The target is a DUF4844 domain-containing protein from Alteromonas, and the sequence used here may be just one domain of it. The site was an acidic stretch of helix carrying E91, D95, E98 and D102, the following loop from N105 to G111, and nearby L113, S114 and L117.

Target sequence: MEYSPLLEVQDQILVITQSTLSELKSFKDSELFAELPGSVPNEKQLLTKLLDSILDTIINGLLQNPSKLWVMETFLPVLEIMQMQDTEAKEHFGDHLEIIMDILNIESSDGFLSYYL

Starting binder, a 73-residue helical minibinder: RRLTREEIEAIAELALPDILRLSREALRRLPPEDRRAEAGRIARIVARVFGRRYGVDRFELRAELRALLEASQ

Co-folded model of the target and the binder:
């Protein structure tokens, strides 16, 4: 049997309000990874691009998919990329995914984030 | 008014009972509608500092801390 960390995720129906979507958009419009130095080419650009992709997908699809499992599935392709990054990058990226989880009122990833970060 | 990141990082150096006490005091100074978001922010910063220092899974620590802070509200 092939293991997938998604098998451990306990799905949860999410309560999505206008405030939820407004907070996500405000977060996307903020300076993502402000704590990292900016330069080209650099880590901040990569992390920002990856997080923007997640935020765009969630903002556009959350009303149709108000599900914790769906959100974790949205994280997965990016988490596979992040798994190959250094410890500092993983810490900063994890911090930003936690902000998304807090906005969505998701308490735990049931070990999903810990597997990759 | 909200605690600064630096104030929360300093609180995170304390023993857990003191972390919870000071965090709850800070939350009580805020309007009720702002407390849930701030509890999440405090939990994230504390879990990062505390988890790094003690080698604890910070994502699950954040979840537990957020629940403890929200339960007191």

All structures and changes in binding were computed, and none was confirmed by measurement. Each design was built on and compared with the template, the best design up to that point.

## Design 1

Carrying R44I+R48N+E60K, the binder was predicted to fall far short of the template. Binder R44, on helix 3, had packed against target E98 and I99 and formed a salt bridge with D102. Its neighbor R48 grazed target E91, H92 and D95, while E60, on helix 4, hydrogen-bonded to target S108. The variant had no reliable docked structure. Losing two positive charges opposite an acidic helix was a plausible cause, though the three mutations could not be separated.

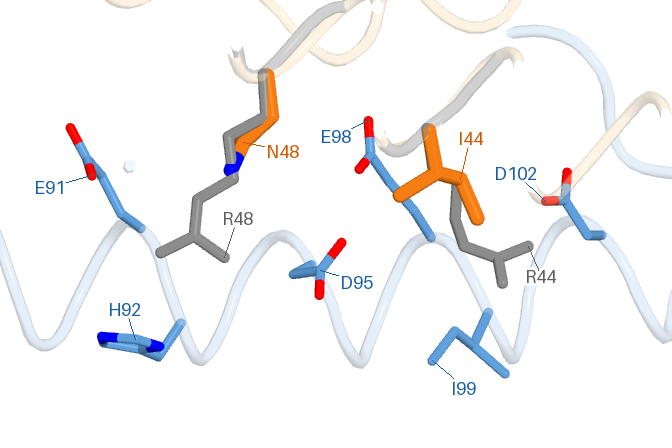
R44I and R48N laid onto the template's pose near target E91, D95, E98 and D102, with old side chains gray, new ones orange and target residues blue. The close-ups each come from a single predicted structure, whose polar contacts are dashed; some don't hold up in repeat predictions, and the text doesn't count them.

## Design 2

R58Y, on helix 4, strongly disfavored predicted binding. The arginine had hydrogen-bonded to the backbone of target E91, packed on E91 and G94, and paired with E98. With tyrosine, the binder could not be placed with confidence. A neutral, rigid ring presumably could not replace a flexible cation reaching both a backbone carbonyl and a carboxylate.

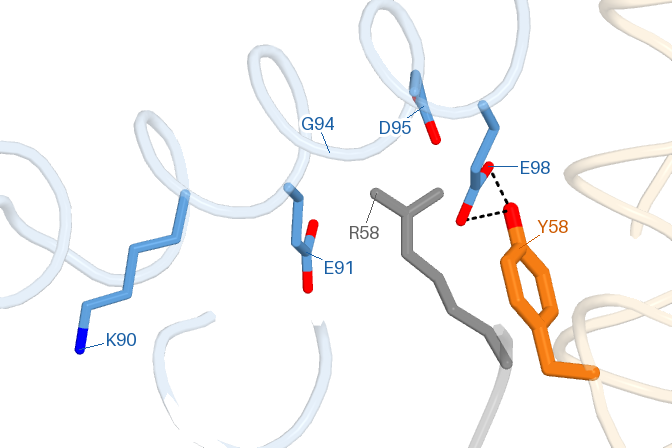
R58Y beside target E91, G94, D95 and E98.

## Design 3

With R36N+R44K introduced, predicted binding was impaired. Binder R36, on helix 3, had hydrogen-bonded to target N105 and the D102 backbone, but the shorter asparagine made no lasting contact. K44 kept the D102 salt bridge and the packing on E98 but lost I99. Binder R58 also stopped packing on E91, and new bonds from E60 to the target loop apparently did not compensate.

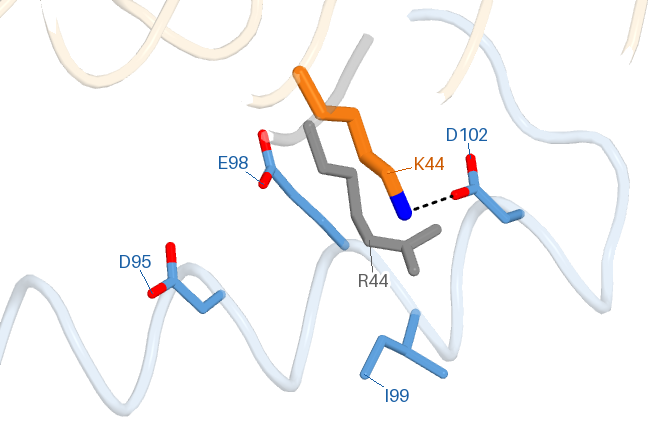
R44K beside target E98, I99 and D102.

## Design 4

The computed effect of R58Q+F59M was strongly unfavorable. Binder F59, on helix 4, had made the main hydrophobic contact, lying against target G94, E98, L113, S114 and L117. Methionine is nonpolar but lacks that flat ring, and glutamine at 58 cannot form a salt bridge. No dependable binding mode emerged, and either change could have been responsible.

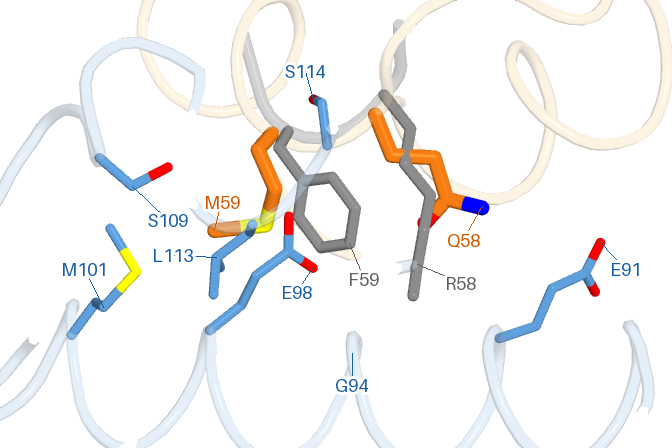
R58Q and F59M laid onto the template's pose near target E91, G94, E98, L113 and S114.

## Design 5

The R58H+R62L variant was predicted to bind far less tightly than the template. Binder R62, on helix 4, had tied the target's helix to its loop, packing on E98, pairing with D102 and hydrogen-bonding to the backbone of I106 and E107. Leucine can make none of those polar bonds, and histidine at 58 is shorter than arginine and mostly neutral. The pair left the docking uncertain.

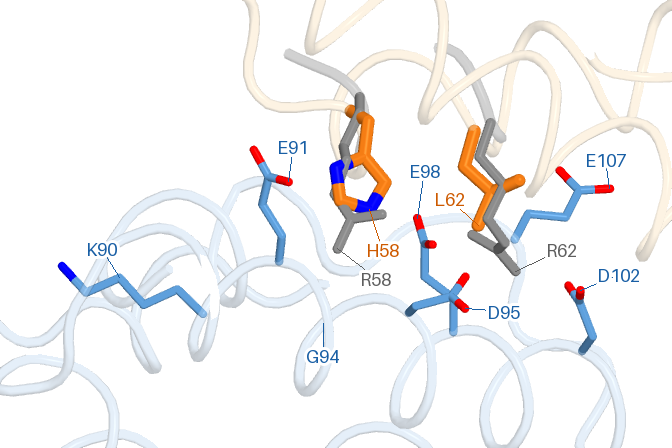
R58H and R62L laid onto the template's pose near target E91, E98, D102 and E107.

## Design 6

With R44K alone, the binder underperformed the template in predicted binding. As in design 3, lysine retained target E98 and D102 but lost I99, and binder E60 gained bonds to the loop. Binder R36 and D57 lost their hydrogen bonds to N105 and S114, and R58 its packing on E91. Since the charge was unchanged, arginine's longer reach and broad guanidinium group probably mattered too.

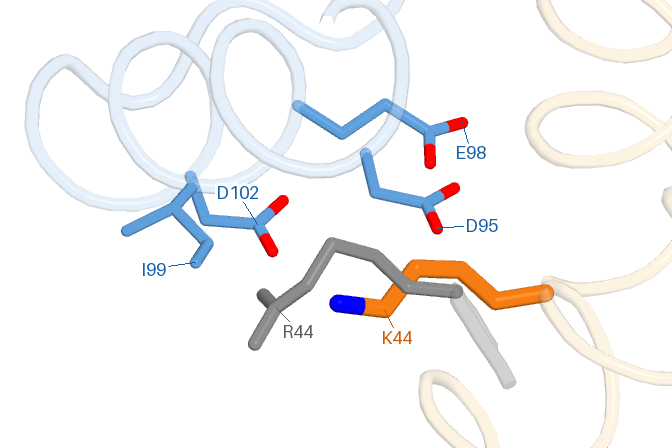
R44K beside target D95, E98, I99 and D102.

## Design 7

R41Y+R44K+R62S heavily disfavored binding in the prediction. Binder R41, on helix 3, had no regular target contact, whereas R44 and R62 both paired with target D102. No trustworthy complex was obtained. The drop exceeded that of R44K alone, and I would suspect the serine, too short to span the target's helix and loop, though R41Y was not ruled out.

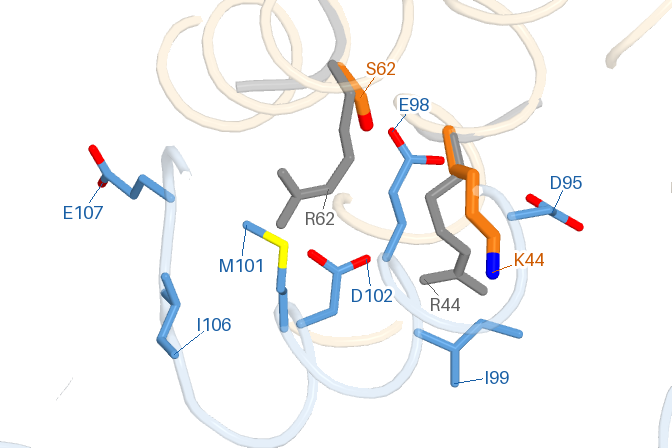
R44K and R62S laid onto the template's pose near target E98, D102, I106 and E107.

## Design 8

When D57P+A63G was introduced, the predicted verdict was weaker binding. Binder D57, in the loop before helix 4, had hydrogen-bonded to target S114, which proline merely brushed. Position 63, on helix 4, lightly touched target E107 as either alanine or glycine. Binder E60 gained a bond to the G111 backbone, and R58 lost its packing on E91. The missing S114 bond was the most direct explanation, although both mutations also alter backbone flexibility.

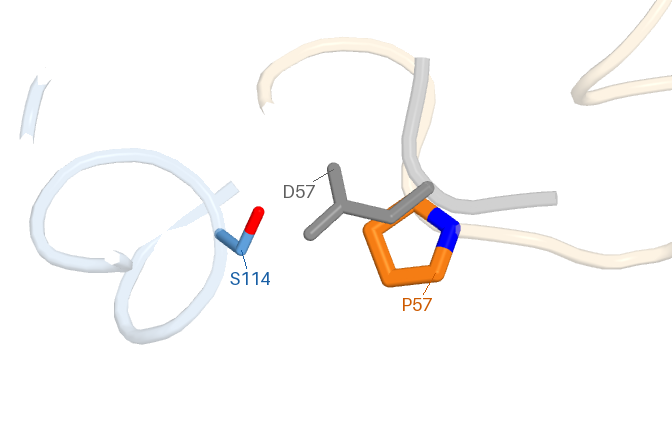
D57P beside target S114.

## Design 9

G40Q had a favorable predicted effect and became part of the template. Glycine on binder helix 3 had scarcely reached target D102, whereas glutamine packed against it. Binder E60 also gained packing on S108 and hydrogen bonds to the backbone of S109 and D110. Glutamine probably filled an empty space with a group polar enough to sit beside a carboxylate, and it suits a helix better than glycine does.

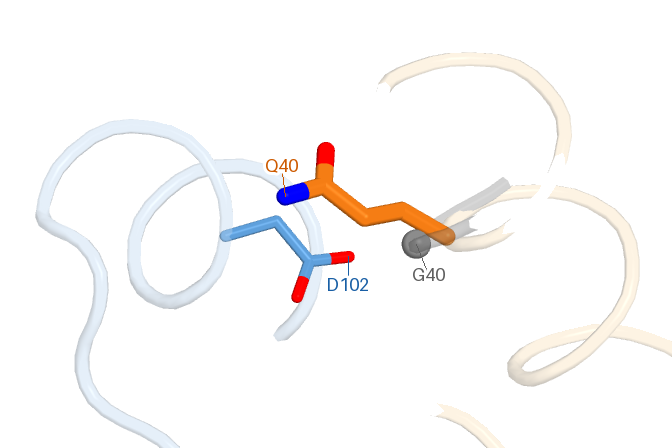
G40Q beside target D102.

## Design 10

The R36T+R44L variant was expected to bind much less tightly than the new template. Binder R36 had still bonded to target N105, and R44 had held E98, I99 and D102. The variant's position on the target was unresolved. Leucine might suit I99, but it cannot offset the neighboring acids, and threonine removed a second positive charge.

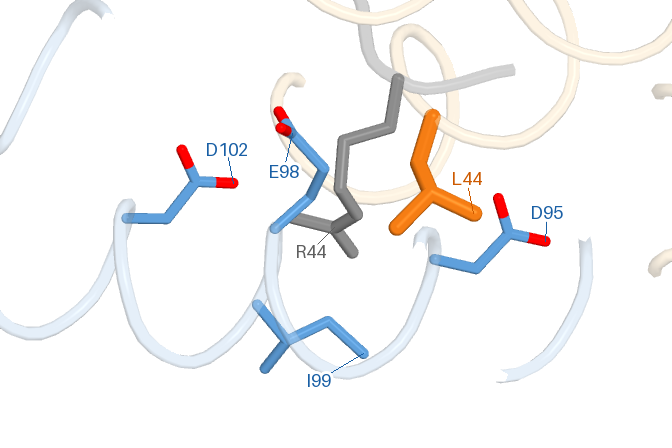
R44L beside target E98, I99 and D102.

## Design 11

Carrying R58Q+E60K, the binder greatly underperformed the template in the calculation. In this template, binder R58 bonded to the target E91 backbone and paired with D95, while E60 bonded to S108 and the backbone of S109, D110 and G111. No convincing arrangement remained. A carboxylate accepts hydrogen bonds from backbone amides and lysine cannot, so extra positive charge was probably misplaced here, though the loss of R58 might have been enough.

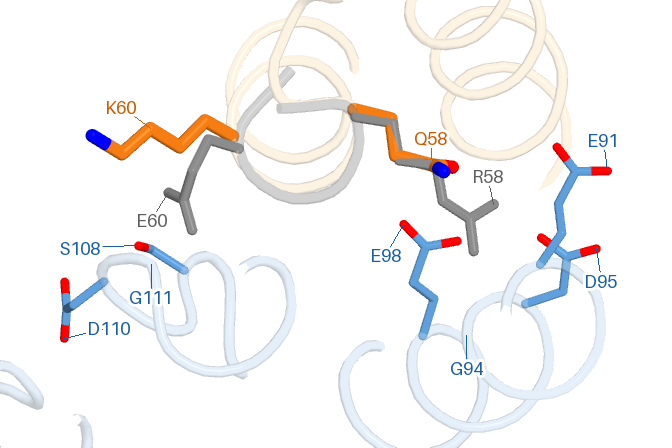
R58Q and E60K laid onto the template's pose near target E91, D95, S108, D110 and G111.

## Design 12

R5M+R36E+R44K sharply disfavored modelled binding. Binder R5, on helix 1, had no persistent contact, R36 bonded to target N105, and R44 paired with D102. The variant did not dock reliably. Beyond the cost already seen for K44, glutamate at 36 may have been repelled by the acidic surface around D102, but it was not tested alone.

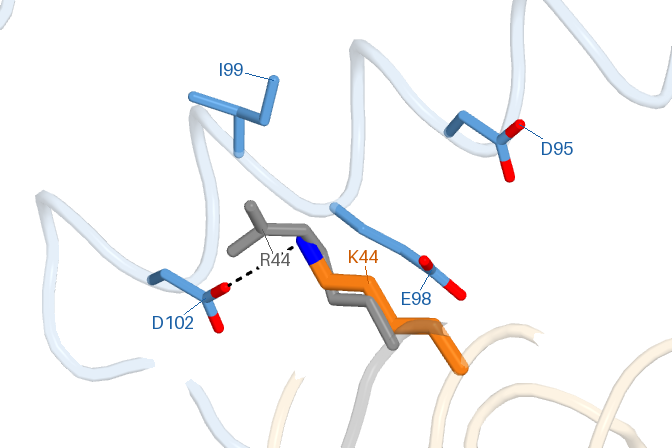
R44K beside target D95, E98, I99 and D102.

## Design 13

With L68Q+E70R introduced, predicted binding improved, and both mutations were carried forward. Both lay on helix 4, where position 68 stayed clear of the target. Binder E70 had no steady contact in the template, and in the starting design it had sat near the like-charged target E107. R70 formed a salt bridge with E107, and binder R66 now paired with it too. Binder A63 gained packing on S108, while E60 lost some loop contacts. The charge reversal was the likelier source of the gain, although it was not isolated.

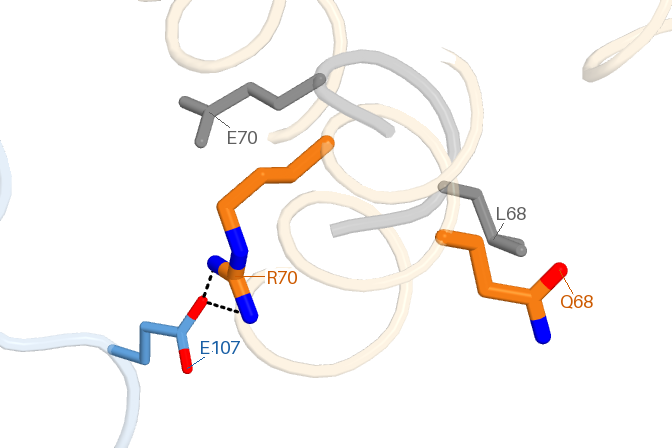
E70R and L68Q with target E107.

## Design 14

The predicted effect of A63G+A67R was favorable, and this design became the template. On helix 4, A67 had only grazed target E107, whereas R67 packed against it and added a salt bridge. G63 gave up alanine's packing on E107 and S108, while binder E60 gained contacts with S108 and S109. Binder R48, R52 and R66 each lost some packing. The new ion pair probably outweighed these losses. A63G had now appeared in both a weaker and a stronger design, so its own effect remained unclear.

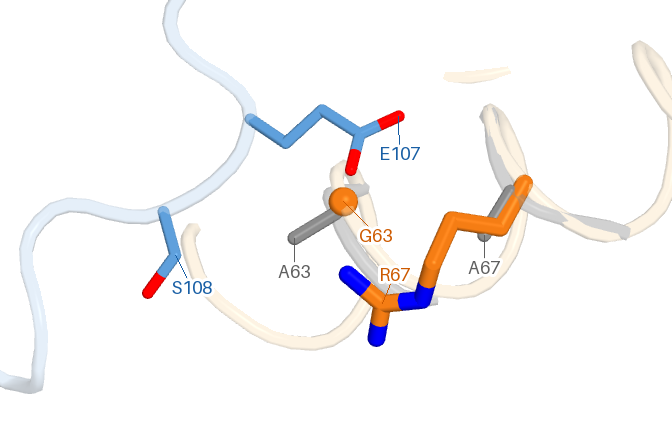
A63G and A67R beside target E107 and S108.

## Design 15

The R5E+V46A+F50Y variant was predicted to bind more tightly than the template and replaced it. Binder R5 had just brushed target D95, and E5 made no lasting contact. Positions 46 and 50, on helix 3, had no steady contact before or after, and binder E60 lost some contact with S108 and S109. The contacts did not explain the gain, which may have arisen within the binder's own fold.

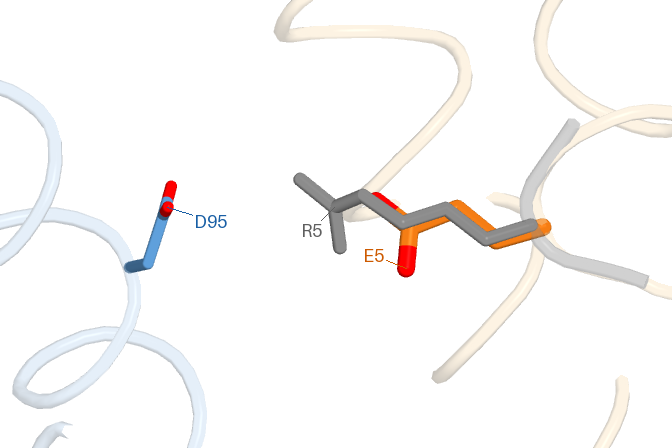
R5E with target D95.

## Design 16

With F59Q, the binder fell far below the template in predicted binding. Glutamine still packed on target E98 and L113 but lost G94, S114 and L117, and binder E60 lost its bond to the S109 backbone. This single mutation suggested that the patch needed a broad nonpolar surface, which a slender polar side chain could not supply.

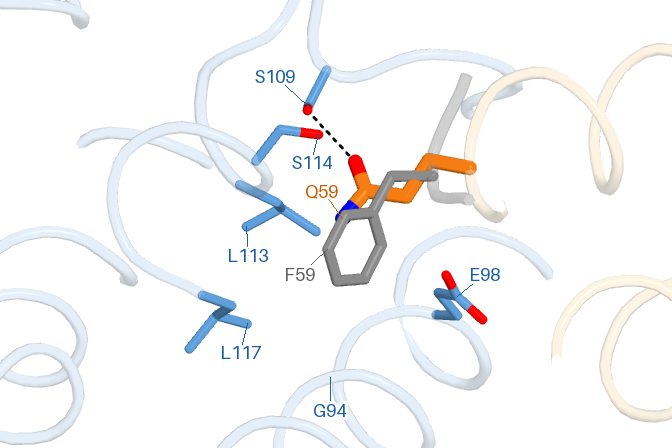
F59Q beside target G94, E98, L113, S114 and L117.

## Design 17

S23A+Y54N+L61A disfavored predicted binding. These binder positions, on helices 2, 3 and 4 respectively, made no steady target contact in either form. The only interface change was the loss of binder E60's bond to the target S109 backbone, which explained little. Shrinking two large side chains may have loosened the scaffold.

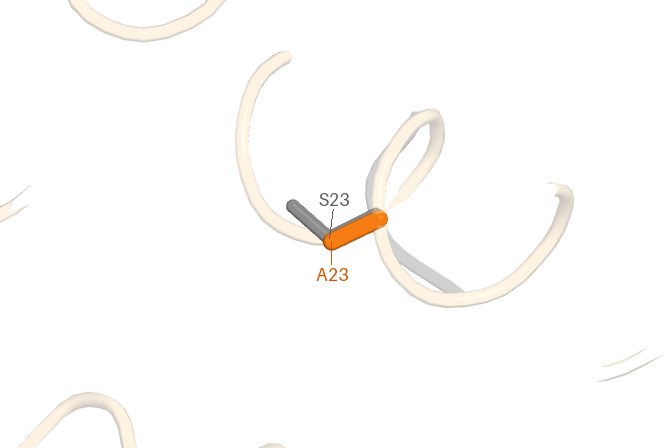
S23A, with no target residue close enough to be drawn.

## What the target wants

Design 15 was the best overall, combining R5E+G40Q+V46A+F50Y+A63G+A67R+L68Q+E70R. It had a confidently modelled interface and was predicted to bind far better than the starting design.

Final sequence: RRLTEEEIEAIAELALPDILRLSREALRRLPPEDRRAEAQRIARIAARVYGRRYGVDRFELRGELRRQLRASQ

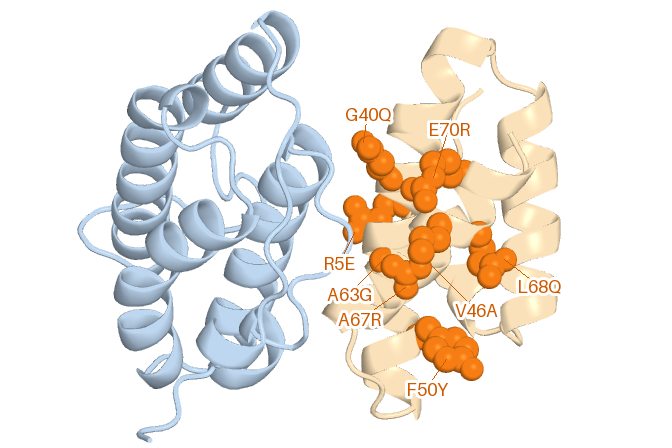
The final complex, with the target pale blue, the binder pale orange and side chains that differ from the start as orange spheres.

The predictions favored arginines facing the target's acids. Binder R44, R58 and R62 engaged the helix around D95, E98 and D102, with R48 and R52 adding salt bridges to D95 and E91. Binder R66 spanned D102 and E107, and R67 and R70 also paired with E107. Single mutations supported R44 and R58 most directly, while the case for the others rested on combined mutations or contacts alone.

Alongside these charges, the predictions favored phenylalanine at binder position 59 against target G94, L113 and L117, and glutamine at 40 against D102. They were also consistent with keeping hydrogen-bond acceptors at 57 for S114 and at 60 for the loop from S108 to G111.

They argued against replacing R44, R58 or R62, even with lysine at 44, and against a polar residue at 59. More tentatively, they disfavored lysine at 60, an acid at 36 or 70, and trimming large scaffold residues such as Y54 and L61.